# Reading a helical binder's interface, one mutant at a time

The target is a carboxymuconolactone decarboxylase family protein from Gammaproteobacteria, and the binder is a 65-residue minibinder. Structures and binding outcomes alike are computed from models, and no experiment has yet tested them.

Target sequence: MSAEITPTIAPIPPQAWTEEILDALGAFPSSLNFVYSKWQENSDDHRGRAILGFLAHYPELAKAFLTLNKHVAIDTLLSTRDKELIILRTTWLRRADNEFAQHIILGKRAGLVSEDIERVTQGPEAPGWQHNDAALVQAVDDIVEKDRVCPSTMAALAESYSNKEIMDMIFLVGNYSVLGSAVNSFDIPLDPGLEAHDPQISEFLNHWRHQRH

Starting design: SVEQERLFAKTAFKYLMLEADEKGVEFGELRKEMEALLDADDYDPDKALATFNIINDKFIEATAK

The starting design lies against a mostly helical surface of the target, and helix 1 of the binder does most of the work. Near its beginning, Q4 packs on the target's Q15 and hydrogen-bonds to the backbone of W17, while E5 hydrogen-bonds to the target's Y36 and packs on W39. F8 sits among the target's W17, L22, L32, V35, Y36 and W39. L7 and T11 touch the target's L22, and the small residues A9 and A12 rest on its Y36. Further along, K14 and Y15 meet the target's D23, E19 pairs with K70, and K23 pairs with D75. Helix 3 adds L49, F52 and N53, near the target's N33, Y36 and S37.

Each mutant below is made from the baseline, the best design so far. Try to guess each outcome before reading the result.

## Around the target's Y36, W39 and Q40

What happens when three positions change together: A9G and L16Y on helix 1, and L49I on helix 3?

Result: the combination is predicted to be neutral, so the starting design stays the baseline. A9 packs on the target's Y36, and G9 hardly reaches it. L16 has only marginal contact with the target's N33, whereas Y16 packs against it. I49 keeps L49's contacts with Y36 and S37 and adds Q40 and E41. Elsewhere, K14 loses its salt bridge with the target's D23. A plausible reading is that gains and losses roughly cancel, but the three changes cannot be separated.

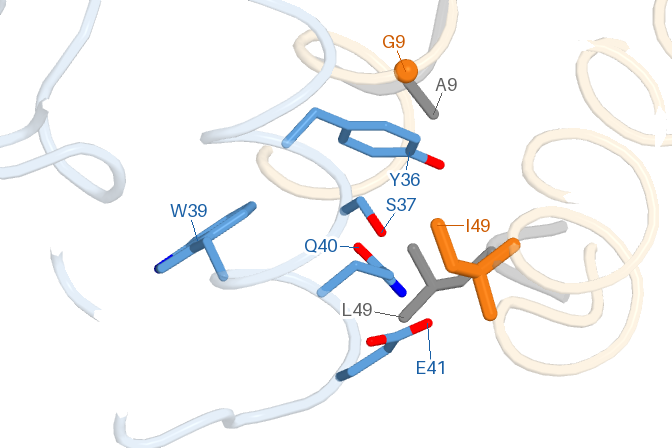
Close-up of A9G and L49I, with the old side chains in gray, the new ones in orange and the target's Y36, S37, W39, Q40 and E41 in blue. Here and below, any dashes link polar atoms that lie close in one sampled model; some don't hold up in repeat predictions, and the text doesn't count them.

Next comes a single change near the start of helix 1, E5L. Does a nonpolar residue suit this spot?

Result: the modelled interface improves, and E5L is carried into the baseline. E5 hydrogen-bonds to the target's Y36 and packs on W39. L5 gives up the hydrogen bond, keeps W39 and also packs on Q40. Leucine is nonpolar and W39 offers an aromatic surface, so the match is plausible, though the contacts alone do not settle why the mutant comes out ahead.

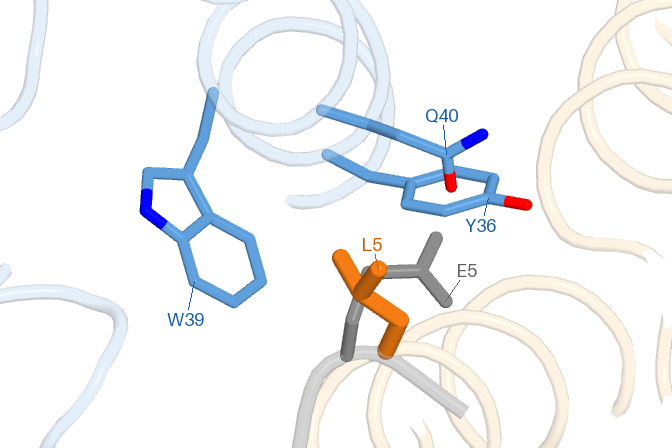
Close-up of E5L, with the target's Y36, W39 and Q40.

## From the target's L22 to K70, and across to E41

Now three changes arrive at once: T11I and E19D on helix 1, and N53K on helix 3. What do they do together?

Result: this mutant is predicted to bind better, and all three changes join the baseline. T11 packs on the target's L22, and I11 packs on both L22 and D23. D19 keeps E19's salt bridge with the target's K70, and also its uneasy closeness to D75, which carries the same charge. N53 makes only marginal contact with the target's S37 and E41, while K53 forms a salt bridge with E41. That new pairing of opposite charges probably helps, but no mutant isolates it from the other two changes.

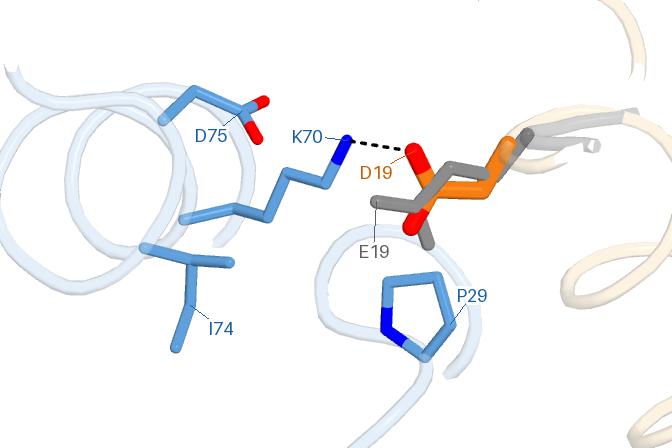
Close-up of E19D, with the target's P29, K70, I74 and D75.

## Around the target's W17 and W39

Two neighbors on helix 1 change next, Q4M and F8Y. Can the first turn become less polar while the central ring gains a hydroxyl?

Result: the pair is predicted to be deleterious, and the baseline stands. M4 still packs on the target's Q15 and W39 but loses the hydrogen bond to the backbone of W17. Y8 gains a hydrogen bond to the backbone of P14, yet no longer packs on L32 or V35. The likely problem is a polar hydroxyl brought into a largely nonpolar setting, although Q4M may contribute.

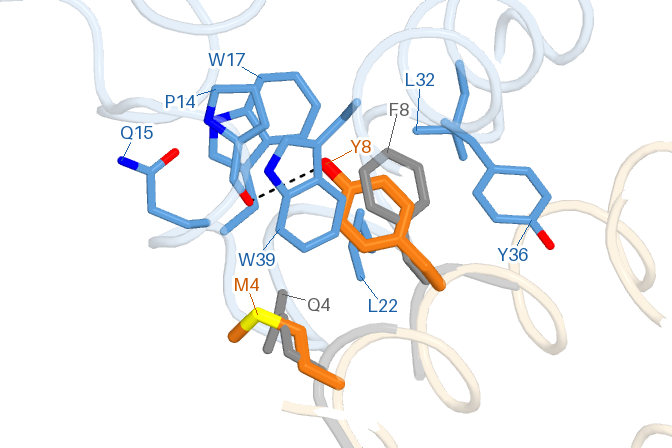
Close-up of Q4M and F8Y, with the target's P14, Q15, W17, L22, L32, Y36 and W39.

The baseline has L5. What if L5E restores the glutamate, together with D42N in a loop?

Result: the pair is predicted to be beneficial, and both changes enter the baseline. L5 packs on the target's W39 and Q40; E5 keeps both contacts and adds a hydrogen bond to Q40. The backbone of P45 loses its own hydrogen bond to Q40. Neither D42 nor N42 has a steady contact with the target. Since E5L also came out ahead earlier, position 5 seems to accept either residue, and the contacts do not show how much of this gain belongs to D42N.

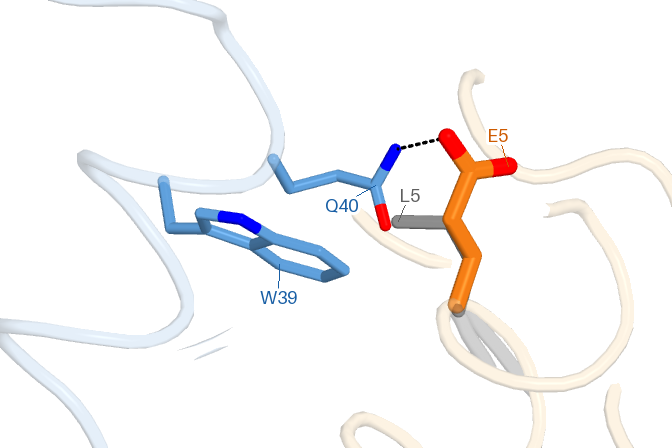
Close-up of L5E, with the target's W39 and Q40.

## From the target's E19 and L22 to D23

Here L7V on helix 1, Y43F in a loop and F52L on helix 3 are combined. Are these conservative swaps interchangeable with the originals?

Result: the modelled interface deteriorates sharply, so none is kept. L7 packs on the target's E19 and L22, while V7 holds only E19. F52 packs on N33 and Y36, while L52 holds only N33. Y43 has marginal contact with Y36, and F43 has none that is steady. Smaller or non-aromatic side chains probably cover less of the target here, but the blame cannot be divided among the three.

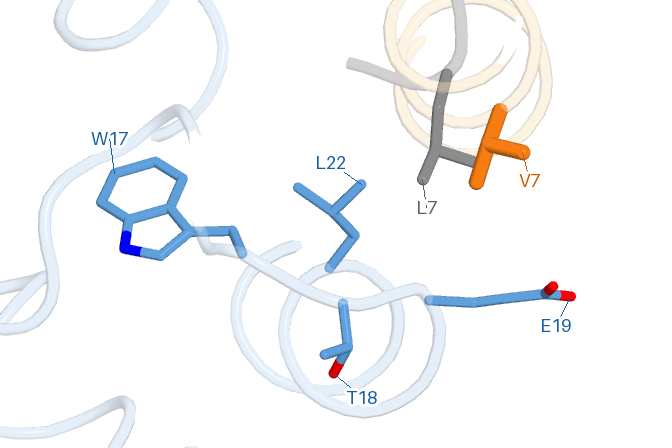
Close-up of L7V, with the target's W17, T18, E19 and L22.

What follows from K14Q on helix 1 combined with A48P on helix 3?

Result: the pair is computed to be unfavorable, and the baseline is unchanged. K14 forms a salt bridge with the target's D23; Q14 has no steady contact. P48, like A48, has only marginal contact with Y36. Glutamine has no charge to pair with D23, which may matter, but the first mutant lost the same bridge without a predicted penalty. Proline can also disturb a helix, so the cause remains open.

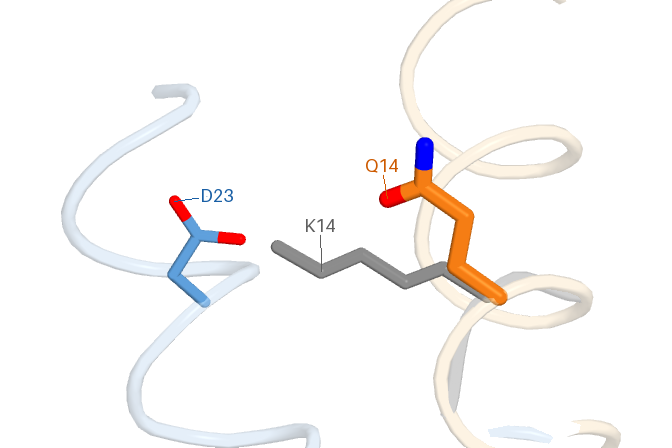
Close-up of K14Q, with the target's D23.

## The small residues of helix 1 facing the target's Y36

A9 and A12 both pack on the target's Y36. Is there room for more bulk, as in A9M with A12F?

Result: the pair is predicted to be strongly deleterious and is not kept. M9 has no steady contact with the target, and F12 leaves Y36 to pack on P29 and N33. The whole binder shifts in the model, and E5 loses its contacts with W39 and Q40. The larger side chains probably do not fit where alanines did, though the two are not tested apart.

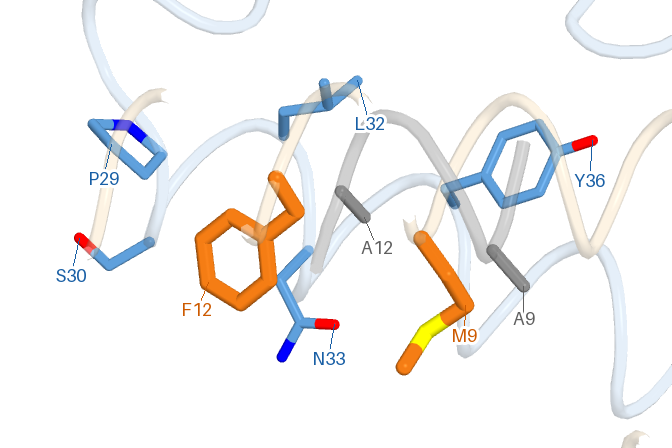
Close-up of A9M and A12F, with the target's P29, S30, L32, N33 and Y36.

Would a different ring at position 12 fare differently? This mutant carries A12Y along with E5I, also on helix 1, and K65W in a loop.

Result: it is predicted to bind much worse, and the baseline holds. Y12, like F12, packs on the target's P29 and N33 instead of Y36, and the binder shifts again. I5 hardly touches Q40, whereas E5 packs on W39 and Q40 and hydrogen-bonds to Q40. K65 hydrogen-bonds to the backbone of the target's I74 and T76, and W65 finds no steady contact. Bulk at position 12 is again a suspect, but three changes share the loss.

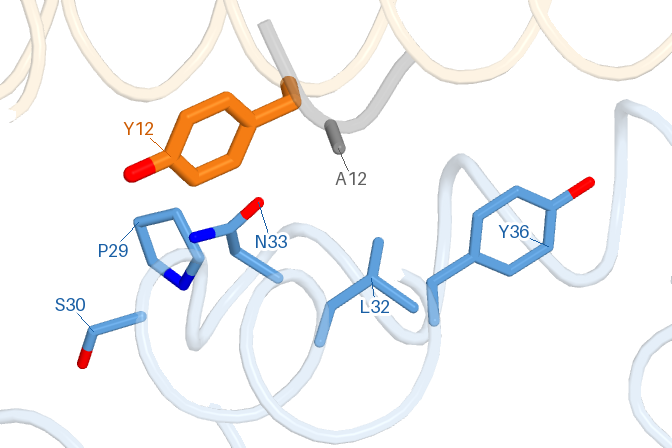
Close-up of A12Y, with the target's P29, S30, L32, N33 and Y36.

What about F8M with A9V, which alters the central ring and its small neighbor?

Result: the pair is computed to be highly unfavorable, and neither change is kept. F8 touches six target residues in the baseline, W17, L22, L32, V35, Y36 and W39, and A9 packs on Y36. With M8 and V9, the model no longer places the binder reliably, so there are no new contacts to interpret. Methionine is nonpolar but lacks the aromatic ring, a possible reason that cannot be separated from the added bulk of V9.

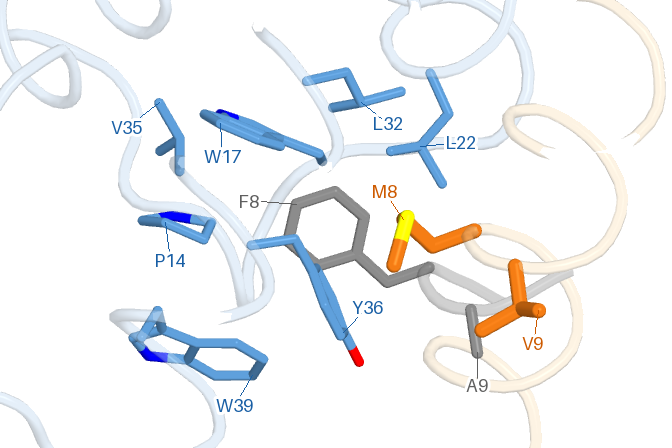
Close-up of F8M and A9V, with the target's P14, W17, L22, L32, V35, Y36 and W39.

## Around the target's D23, P29 and K70

Two lysines now enter helix 1, Y15K and D19K. How does this charged stretch respond?

Result: the change is predicted to be very harmful, and the baseline remains. Y15 hydrogen-bonds to D23, through both its side chain and its backbone, and packs on D23, G26 and P29. D19 packs on P29 and forms a salt bridge with K70. The mutant has no dependable modelled placement, so its contacts cannot be read. K19 would bring a positive charge toward the target's K70, a likely source of repulsion, but Y15K may be just as costly.

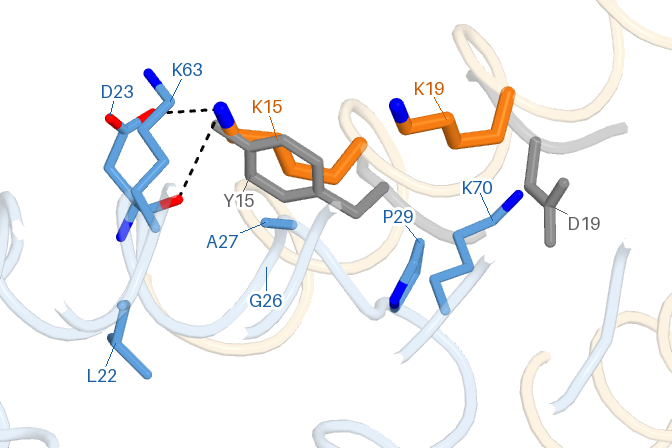
Close-up of Y15K and D19K, with the target's L22, D23, G26, A27, P29, K63 and K70.

Can a larger ring replace the tyrosine? Y15W is tried with A9E on the same helix and L49M on helix 3.

Result: the modelled interface deteriorates greatly, and no change is kept. W15 retains both hydrogen bonds to the target's D23 and the packing on D23, G26 and P29, and adds A27 and K63. The losses lie elsewhere: E9 has no steady contact, and M49 barely meets Q40, where L49 packs on Y36, S37 and Q40. A charged, larger E9 probably suits the spot beside Y36 poorly, but the mutant does not clear Y15W of blame.

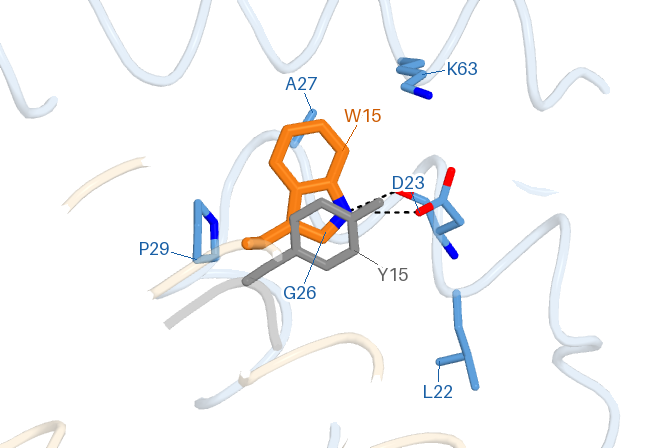
Close-up of Y15W, with the target's L22, D23, G26, A27, P29 and K63.

L16Y returns, this time with A9I. Does it behave as it did beside A9G?

Result: no, this pair is predicted to bind far worse, and the baseline stays. Y16 packs on the target's P29 and S30, where L16 has only marginal contact with P29 and N33. I9 has no steady contact, while A9 packs on Y36. Because L16Y was part of a neutral mutant earlier, suspicion falls on the bulkier I9, although the baseline has changed since then.

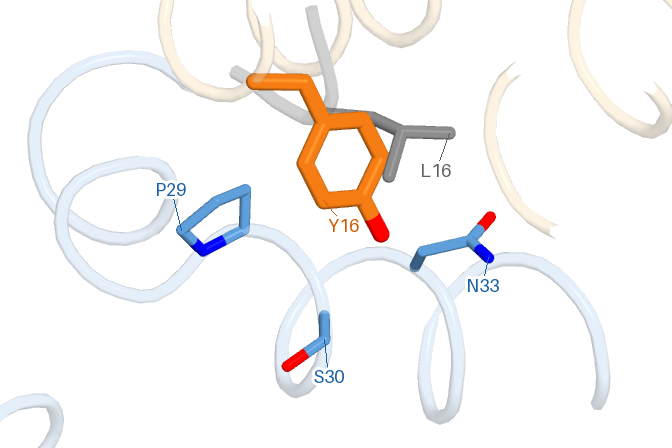
Close-up of L16Y, with the target's P29, S30 and N33.

## Helix 3 at N33, and helix 1 at W17

On helix 3, P45N and F52V are combined. How much does the ring at position 52 matter?

Result: the pair is predicted to be severely harmful and is dropped. F52 packs on the target's N33 and Y36; V52 has only marginal contact with N33 and S37. N45 touches Q40 as lightly as P45 does. Q4 also loses its contacts with P14, Q15 and W17. The smaller, non-aromatic V52 is the likelier cause, since contact at position 45 hardly changes.

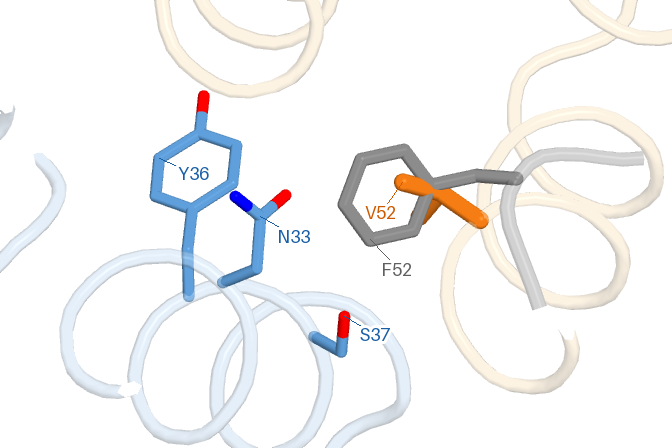
Close-up of F52V, with the target's N33, Y36 and S37.

Finally, Q4V is tried alone. Are the hydrogen bonds of Q4 essential?

Result: the change is predicted to be harmless but brings no gain, so Q4 stays. Q4 hydrogen-bonds to the backbone of the target's P14 and W17 and packs on Q15 and W39. V4 loses the hydrogen bonds and keeps the packing. Retained packing may be enough to offset the lost polar contacts.

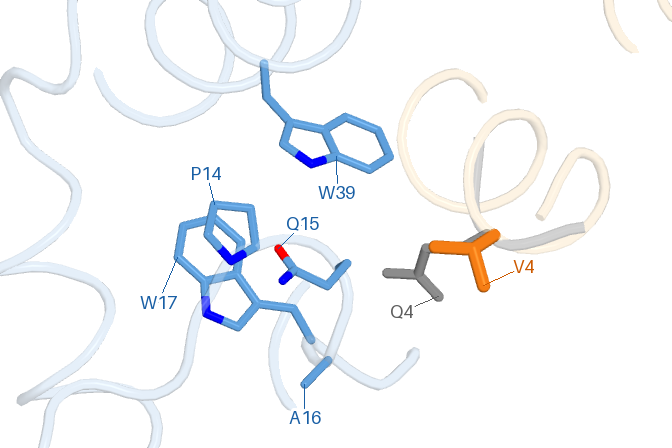
Close-up of Q4V, with the target's P14, Q15, A16, W17 and W39.

## The whole interface

The best design overall is the baseline that emerged from L5E with D42N.

Final design: SVEQERLFAKIAFKYLMLDADEKGVEFGELRKEMEALLDADNYDPDKALATFKIINDKFIEATAK

It differs from the start by T11I, E19D, D42N and N53K, has E5 as at the outset, and is predicted to bind far better than the starting design.

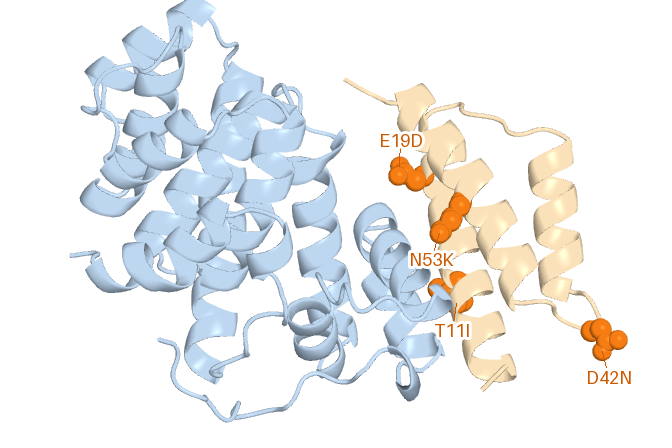
The whole final complex, with the target in pale blue, the binder in pale orange and the side chains that differ from the start as orange spheres.

## What this target wants from a binder

The predictions favor a helix with a nonpolar, aromatic center. Phenylalanine at position 8 spans the target's W17, L22, L32, V35, Y36 and W39, and both replacements tried, tyrosine and methionine, appear in losing mutants. Leucine at 7 and isoleucine at 11 suit the area around L22. Positions 9 and 12, facing Y36, seem to need small residues: glycine at 9 is tolerated in one combination, while every mutant with a larger residue at either position does much worse. None of those tests is a single change, so the pattern is suggestive rather than proven.

Around D23, tyrosine at 15 offers both hydrogen bonding and packing; lysine and tryptophan there occur only in losing combinations. An acidic residue at 19 suits K70, and lysine at 53 suits E41. Lysine at 14 can pair with D23, but its importance is uncertain. On helix 3, phenylalanine at 52 looks valuable beside N33 and Y36, since leucine and valine both accompany large losses. Position 49 accepts leucine, and isoleucine in a neutral combination.

Positions 4 and 5 look more forgiving. Valine can replace glutamine at 4 without a predicted cost, and both glutamate and leucine appear in improved designs at 5. What the predictions advise against is bulk facing Y36, loss of the rings at 8 and 52, and a positive charge set against K70.